# A minibinder against a bacterial GH16 domain-containing protein

The starting design was a 76-residue minibinder that laid its second and third helices against a surface, made mostly of loops, on a bacterial GH16 domain-containing protein. All structures and binding outcomes described here were computed, not measured.

Target sequence: MRRTLFASLVLAVAGCSSSSTEAPARTLVWSDEFNGPAGQIADASSWSFDVGEDWGNAQLEYTTDRASNASLDGSGNLVITARRESFRGRQFTSARLITKGKRAFQYGRIEGRMKLPRGRGMWPAFWMLGADFPVTPWPAAGEIDIMEYRGQEPSTVVGSLHGPGYSGGAARSRSKTLTAARLDNSFHVYAVEWTPEKIEHFIDGELYFTTTKADLPGPWVFDKPFFLLLNLAVGGNFVGAPDDITTFPQQLTVDWVRVYEATP

Starting design: SMYDFLLSIIREMINMTKEENEKAYKAMLKLLTYLAYYIAKHNKKTVLGLTAEEINELWIELYRVKKEFEKKEAEK

The two are predicted to dock like this:
């Protein structure tokens, strides 16, 4: 029913308090809903595969461009699968998908709905890098980590920002631990709200981490376009190696990624 | 040490002209970024005798001196 959209209800806005208009529907800028047949790779107009092994964090996986490491499941999801298998000198394979050179965004609300893998050594990530990388190298390019997670801490999400003076182990970072839910057995929504003055991190619509320019011991580098990354790493400095309890394959299952205009 | 050398250059920036300070800031930021990127990219412990932690400390001082310089310029 469009009764609030009728001229009488919409026009009543002329005499009303502005408080009732605080959150209009957000304008969608871009999304990938990952619709398509099972086995299809991610839409090449938006996504590229980062193939290789030198990702800089002592990660154990080789990231491939094979459908067995990243493909649609036919149910509206992208599935990134970490596998135990010998491949080009590594014991694990996975995938890393990027929108570099295809989709870049500056400011807005960036959200992803996903279900995370289980077990020690699983390191899924939903994140962003400055679109001028690598011409501007990291960390001056800037990094926005919308979601990182350690498989051994299945109720905890980490949000982070990296730039000069606050990078790597000194990153601007915050954890949120859910008291009654796990991230490895159901879908959750991970988001940032990004404006010229601040970045806010959310899980399931709950704000848990706010960063302003004054919070940083170095320059604000989040005033230019950034591209999206999705990957599932195995091991590395953040999570440590998988143990004997961790089973394979493990999956990062992504229902959708959506980018909206920022609210004022 | 390389750390002490770079630190001394950073601290001298407070005494520069506005044009010199801006050029020095950009150059030092670029240098430290390439060094940190090399450490991260190649999973190294150091570059030119600097650890990632020391590079972060130099960035923090660089930014502090930059802000102090801007404050002095605004008071003129």
């Amino acid at each position: 029913m469009r009764r609030t959209l009728f001229a009488s209800l919409v026009l009543a806005v002329a005499g009303c308090s502005s408080s009732s208009t605080e959150a209009p529907a957000r304008t969608l800028v871009w999304s990938d809903e990952f619709n398509g047949p099972a086995g299809q790779i991610a839409d090449a107009s938006s996504w590229s595969f980062d193939v290789g092994e030198d990702w800089g964090n002592a990660q154990l996986e080789y990231t491939t461009d094979r459908a067995s490491n990243a493909s649609l499941d036919g149910s509206g999801n992208l599935v990134i699968t970490a596998r135990r298998e010998s491949f080009r000198g590594r014991q694990f394979t996975s995938a890393r998908l990027i929108t570099k050179g295809k989709r870049a965004f500056q400011y807005g609300r960036i959200e992803g709905r996903m279900k995370l893998p289980r077990g020690r050594g699983m390191w899924p990530a939903f994140w962003m890098l400055g679109a001028d990388f690598p011409v501007t190298p990291w960390p001056a390019a800037g990094e926005i980590d919308i979601m990182e997670y350690r498989g051994q801490e299945p109720s905890t999400v980490v949000g982070s920002l990296h730039g000069p003076g606050y990078s790597g182990g000194a990153a601007r970072s915050r954890s949120k631990t859910l008291t009654a839910a796990r991230l490895d057995n159901s879908f959750h929504v991970y988001a940032v709200e990004w404006t010229p003055e601040k970045i806010e991190h959310f899980i399931d619509g709950e704000l848990y981490f706010t960063t302003t320019k004054a919070d940083l011991p170095g320059p604000w580098v989040f005033d230019k376009p950034f591209f999206l990354l999705l990957n599932l790493a195995v091991g590395g400095n953040f999570v440590g190696a998988p143990d004997d309890i961790t089973t394979f394959p493990q999956q990062l299952t992504v229902d959708w990624v959506r980018v909206y205009e920022a609210t004022p | 040490s390389m750390y002490d050398f770079l630190l001394s250059i950073i601290r001298e920036m407070i005494n520069m002209t506005k044009e010199e300070n801006e050029k020095a800031y950009k150059a030092m930021l670029k240098l430290l970024t390439y060094l940190a990127y090399y450490i991260a990219k190649h999973n190294k412990k150091t570059v030119l005798g600097l650890t990632a932690e020391e590079i972060n400390e130099l960035w923090i001082e660089l930014y502090r001196v930059k802000k102090e310089f801007e404050k002095k310029e605004a008071e003129k």

On binder helix 2, L29 rested against target P164, T33 against P137 and A140, and Y34 against P137. Further along, binder Y37 covered target F133, P137 and W138, binder A40 met W138, and binder K41 hydrogen-bonded to the backbone of target D54.

On binder helix 3, N56 lay against target G165 and hydrogen-bonded to the backbone and side chain of target S167. Binder W59 contacted target P139, P164 and G165, binder I60 touched G165 and P217, and binder Y63 lay along the target loop of P217, G218 and P219.

## Trial 1: Y to T at position 25

Y to T at position 25 was expected to weaken the complex greatly compared with the starting design. The tyrosine, on binder helix 2, had only grazed target P219, yet with threonine the binder could not be placed reliably. So light a contact does not explain the loss. The ring may have supported the binder's own fold, or the β-branched threonine may have suited the helix poorly.

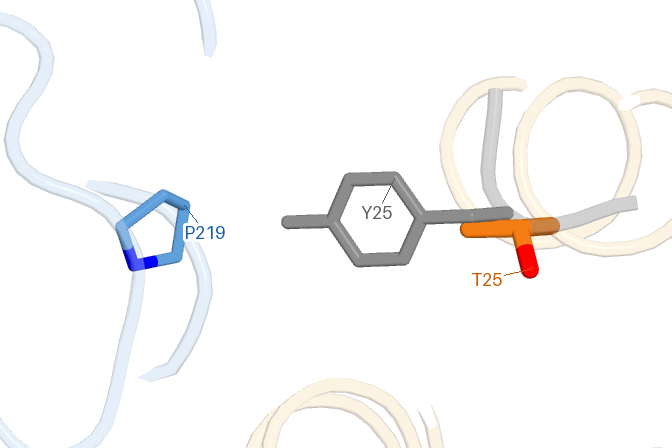
Y to T at binder position 25 beside target P219, with the old side chain in gray, the new one in orange and the target in blue. Each close-up shows one of several predicted models, with close polar atoms joined by dashes; the text follows the consensus of the predictions, so the two can differ.

## Trial 2: T to N at position 33

Against the working design, still the starting sequence, T to N at position 33 gave far weaker predicted binding. The threonine on helix 2 had sat against target P137 and A140, and the variant had no dependable docking position. Asparagine lacks threonine's methyl group, so it may have removed a nonpolar contact that this version of the interface relied on.

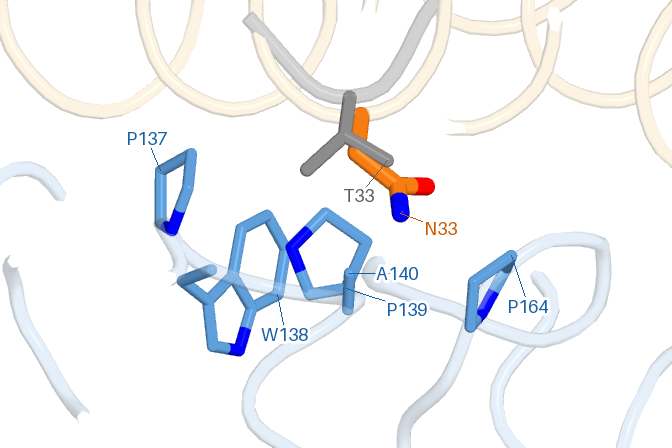
T to N at position 33, with the variant laid onto the earlier design's pose near target P137, W138, P139, A140 and P164.

## Trial 3: I to K at position 60

Relative to the working design, I to K at position 60 made the modelled interaction neither clearly stronger nor weaker. Lysine kept this helix 3 position in contact with target G165 and P217, and binder N56 gained a hydrogen bond to the backbone of target Y166. The hydrocarbon stem of lysine probably stood in for isoleucine. The mutation was not kept.

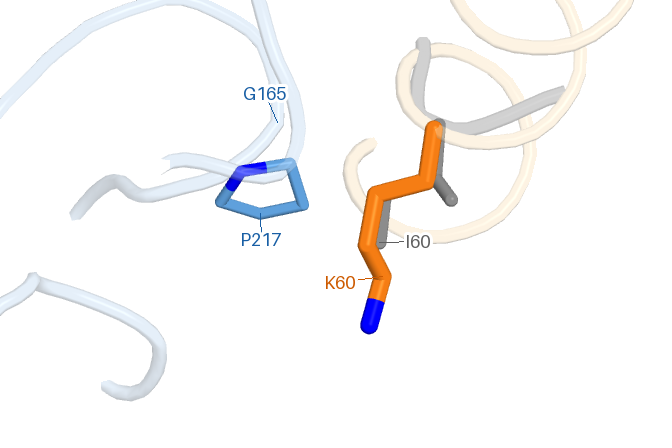
I to K at position 60, with target G165 and P217.

## Trial 4: L to I at position 29

With L to I at position 29, predicted binding deteriorated relative to the working design. Leucine had reached from helix 2 to target P164, whereas isoleucine made no lasting contact with the target. The two are the same size, but isoleucine branches closer to the backbone, which likely drew its bulk away from the proline ring. Leucine stayed.

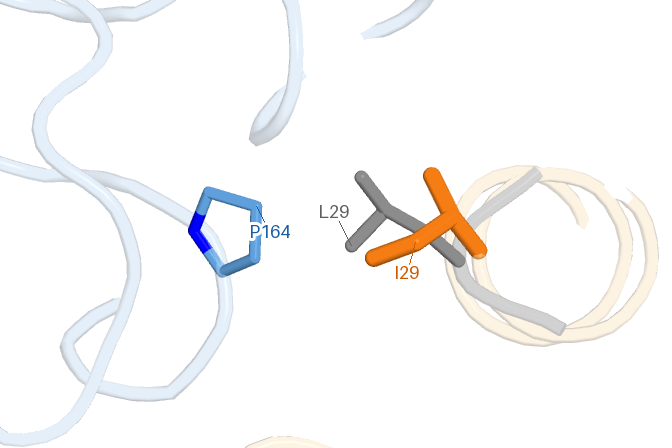
L to I at position 29, with target P164.

## Trial 5: A to L at position 36

A to L at position 36 was expected to weaken the complex severely, and it was not adopted. The alanine on helix 2 had just brushed target W138 and P139, and with leucine the binder's placement became uncertain. A light contact need not mean spare room, and the larger side chain may have crowded these target residues.

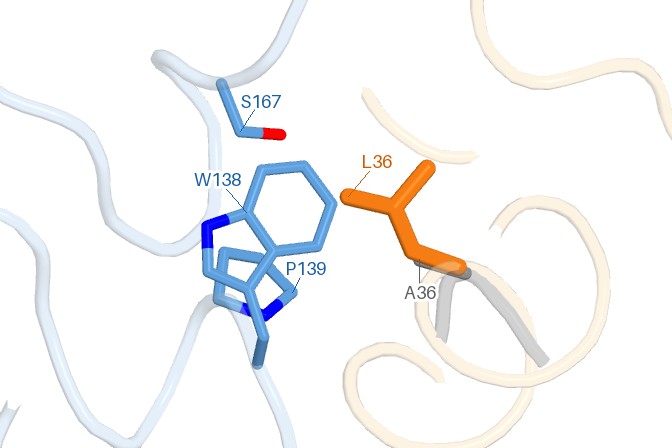
A to L at position 36, with the variant overlaid on the earlier design's pose near target W138, P139 and S167.

## Trial 6: L to F at position 29

Against the working design, L to F at position 29 gave far stronger predicted binding. Phenylalanine kept the contact with target P164 and also reached A140. Elsewhere, binder A36 settled against target P139, while binder K41 lost its hydrogen bond to the target D54 backbone. Aromatic faces pair well with proline rings, and this one probably helped by bridging neighbouring stretches of the target. The variant became the working design.

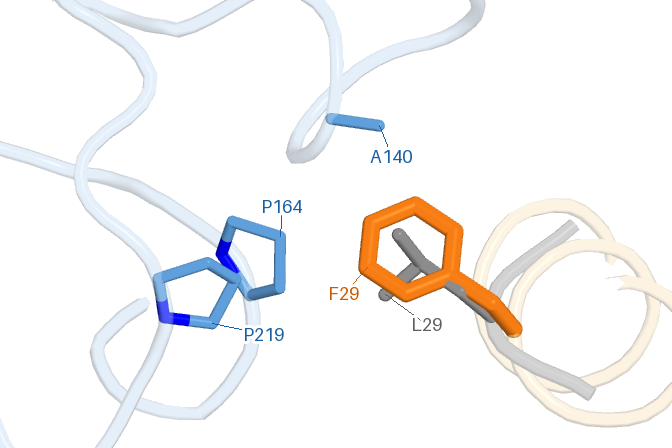
L to F at position 29, with target A140, P164 and P219.

## Trial 7: N to D at position 56

Relative to the new working design, N to D at position 56 made the modelled interaction much weaker. The asparagine on helix 3 had nestled against target G165, hydrogen-bonding to the backbones of G165 and S167 and to the S167 side chain. Aspartate left no trustworthy bound arrangement. It has nearly the same shape but is charged and cannot donate a side-chain hydrogen bond, which suggests that this target loop needed the neutral amide. Asparagine was retained.

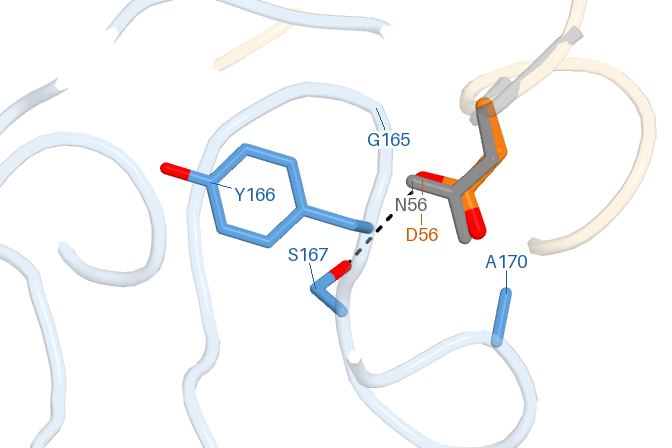
N to D at position 56, with target G165, Y166, S167 and A170.

## Trial 8: T to N at position 33

With T to N at position 33, now made alongside binder F29, predicted binding stayed about level with the working design. Where threonine had leaned on target P137 and A140, asparagine hydrogen-bonded to their backbones and remained snug against A140. The same mutation had been very costly in trial 2, and only position 29 differed, so F29 plausibly held helix 2 firmly enough to allow the exchange. The working design kept threonine.

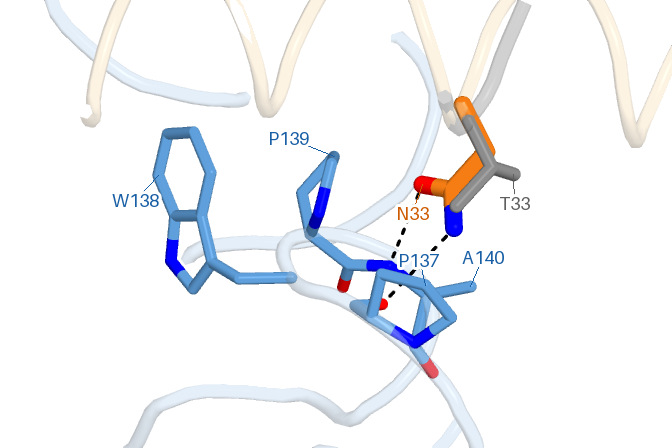
T to N at position 33, with target P137, W138, P139 and A140.

## Trial 9: I to V at position 60

I to V at position 60 was expected to leave the complex essentially unchanged, so isoleucine stayed. The smaller valine still met target G165 and P217, and binder N56 picked up a hydrogen bond to the target Y166 backbone, as in trial 3. The extra carbon of isoleucine apparently contributed little.

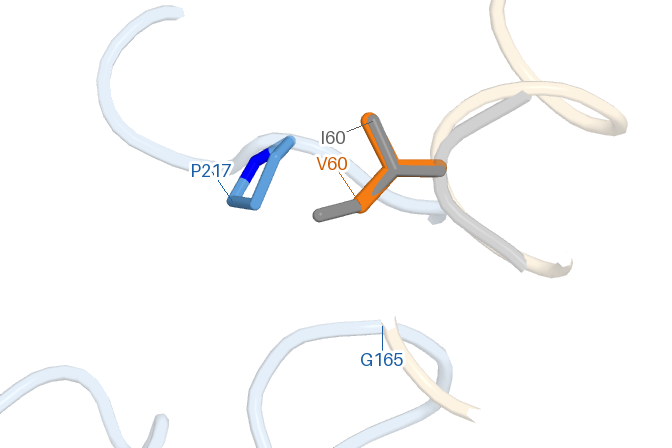
I to V at position 60, with target G165 and P217.

## Trial 10: Y to A at position 63

Against the working design, Y to A at position 63 gave far weaker computed binding. Alanine at this helix 3 position still touched target G218 and P219 but lost P217, and the binder shifted. Binder F29 now met target V221, binder W59 met P219, and binder K67 hydrogen-bonded to the backbone of target K213. Meanwhile, binder A36 came away from target P139, and binder Y37 from target F133 and W138. The tyrosine ring seems to have braced the binder in its orientation, and it was retained.

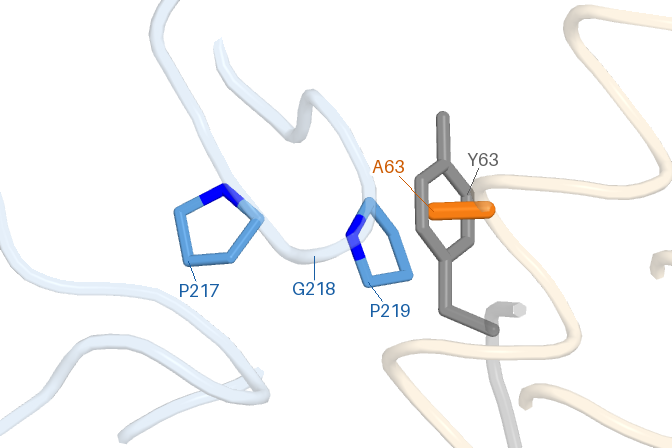
Y to A at position 63, with target P217, G218 and P219.

## Trial 11: W to F at position 59

Relative to the working design, W to F at position 59 made the predicted interaction stronger. The tryptophan on helix 3 had touched target P139, P164 and G165, and phenylalanine kept only P164 and G165. The contacts alone do not explain the gain, though the smaller ring may have fitted more comfortably against the loop. F59 joined F29 in the working design.

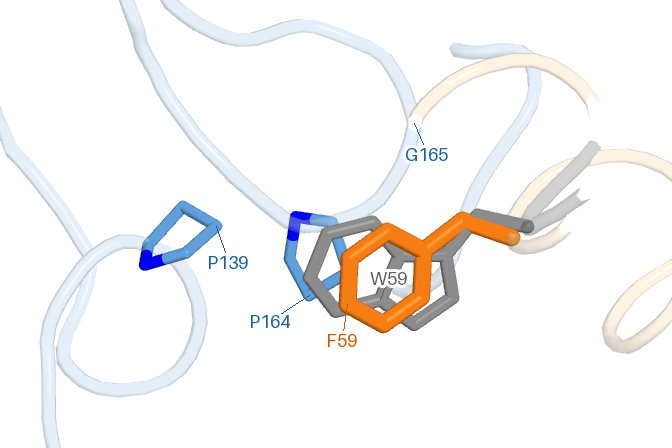
W to F at position 59, with target P139, P164 and G165.

## Trial 12: Y to W at position 63

With Y to W at position 63, modelled binding remained about equal to that of the updated working design. Tryptophan lay along target P217, G218 and P219 as tyrosine had, and binder N43 gained a contact with target A58. Either flat ring appeared sufficient to cover this loop, and the mutation was not carried forward.

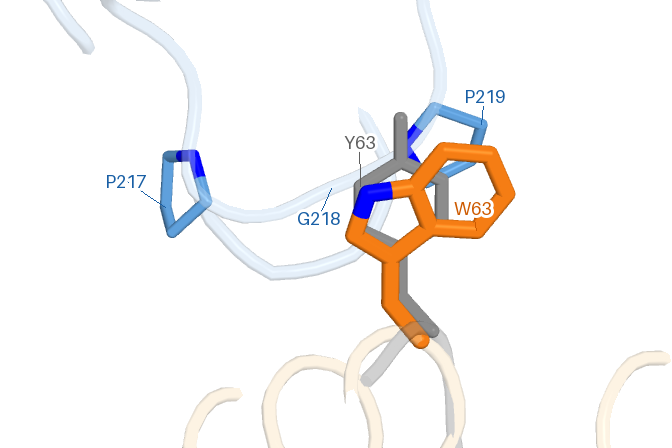
Y to W at position 63, with target P217, G218 and P219.

## Trial 13: N to Y at position 56

N to Y at position 56 was expected to weaken the complex greatly, and the working design stayed as it was. Asparagine had hydrogen-bonded to target G165 and S167, whereas the tyrosine variant could not be docked with any certainty. Tyrosine can form hydrogen bonds too, but its hydroxyl sits much further out, and its ring was probably too bulky this close to the target backbone.

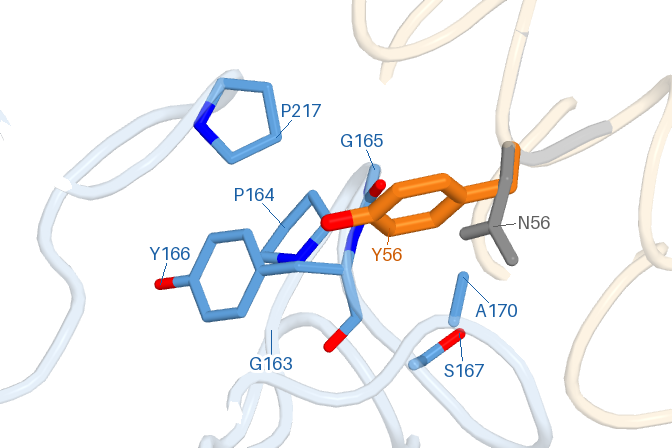
N to Y at position 56, with the variant laid onto the earlier design's pose near target residues including P164, G165, Y166 and S167.

## Trial 14: N to I at position 56

Against the working design, N to I at position 56 gave far weaker predicted binding and was discarded. No reliable bound position emerged. Isoleucine is close to asparagine in size, but its side chain cannot hydrogen-bond to target G165 or S167. Together with the aspartate and tyrosine results, this pointed to a need for a compact, neutral hydrogen-bonding group.

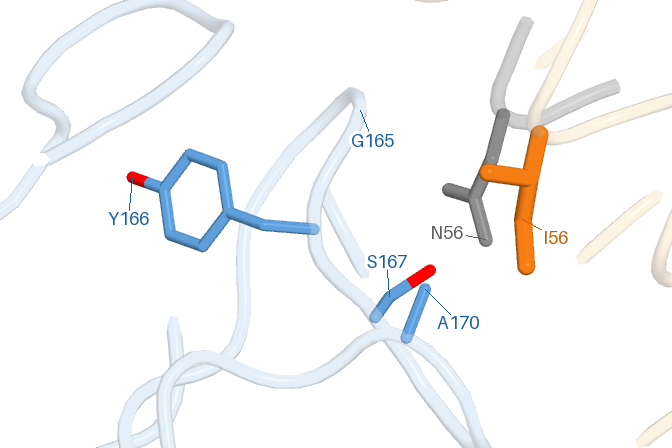
N to I at position 56, with target G165, Y166, S167 and A170.

## Trial 15: K to P at position 45

Relative to the working design, K to P at position 45 made no clear difference to the computed interaction. The position lay in a binder loop, where neither residue held a persistent contact with the target. Proline often disrupts helices, but this loop presumably accommodated it. Lysine remained in place.

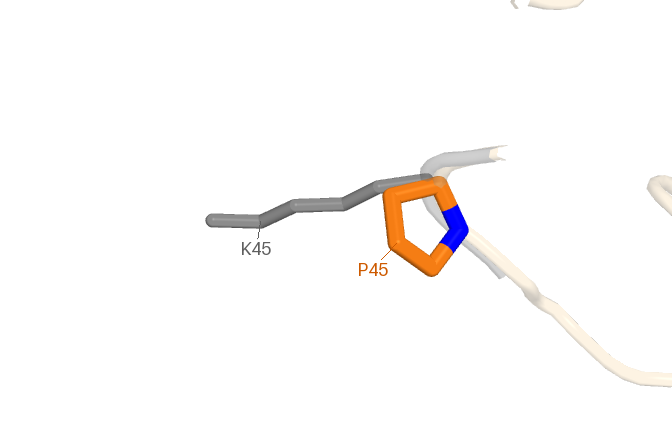
K to P at position 45, with no target residue close enough to be drawn.

## Trial 16: I to R at position 60

With I to R at position 60, predicted binding held roughly steady relative to the working design. Arginine preserved the contacts with target G165 and P217 and added a hydrogen bond to the G165 backbone. That bond may only have repaid the cost of ordering a flexible side chain and displacing water. The mutation was not kept.

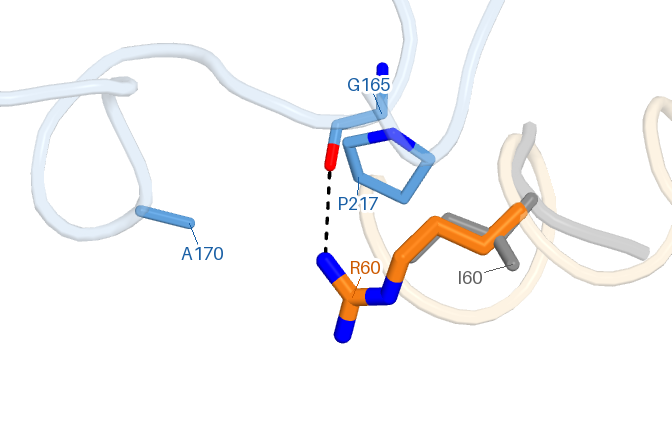
I to R at position 60, with target G165, A170 and P217.

## The final design and what the target favors

The best design overall carried L to F at position 29 and W to F at position 59. It was predicted to bind far better than the starting design, and its interface was modelled with confidence.

Final design: SMYDFLLSIIREMINMTKEENEKAYKAMFKLLTYLAYYIAKHNKKTVLGLTAEEINELFIELYRVKKEFEKKEAEK

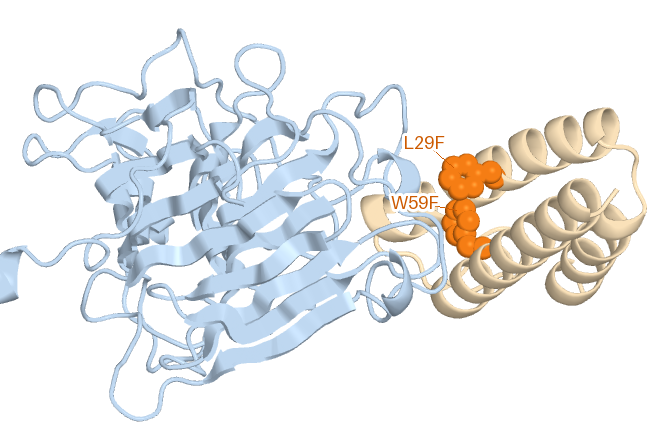
The whole final complex, with the target in pale blue, the binder in pale orange and the changed side chains, F29 and F59, as orange spheres.

The predictions favored aromatic rings laid over the target's proline- and glycine-rich surface. Phenylalanine did best at binder position 29, against target A140 and P164, and at position 59, against target P164 and G165. Position 63 accepted tyrosine or tryptophan along target P217 to P219. The key polar residue was binder N56, whose amide engaged target G165 and S167 and for which no tested substitute came close.

Binder Y34, Y37 and A40 covered the target patch of F133, P137 and W138, and binder N43 hydrogen-bonded to target N237, though none of these was varied. Position 60 tolerated isoleucine, valine, lysine or arginine, with no clear reward for extra hydrogen bonds, and loop position 45 tolerated proline. Position 33 accepted threonine with either leucine or phenylalanine at 29, but asparagine only with phenylalanine.

The predictions argued against isoleucine at binder position 29, leucine in place of the small A36, and trading the rings of Y25 or Y63 for small side chains. At position 56, they consistently favored asparagine over an acidic, bulky or nonpolar replacement.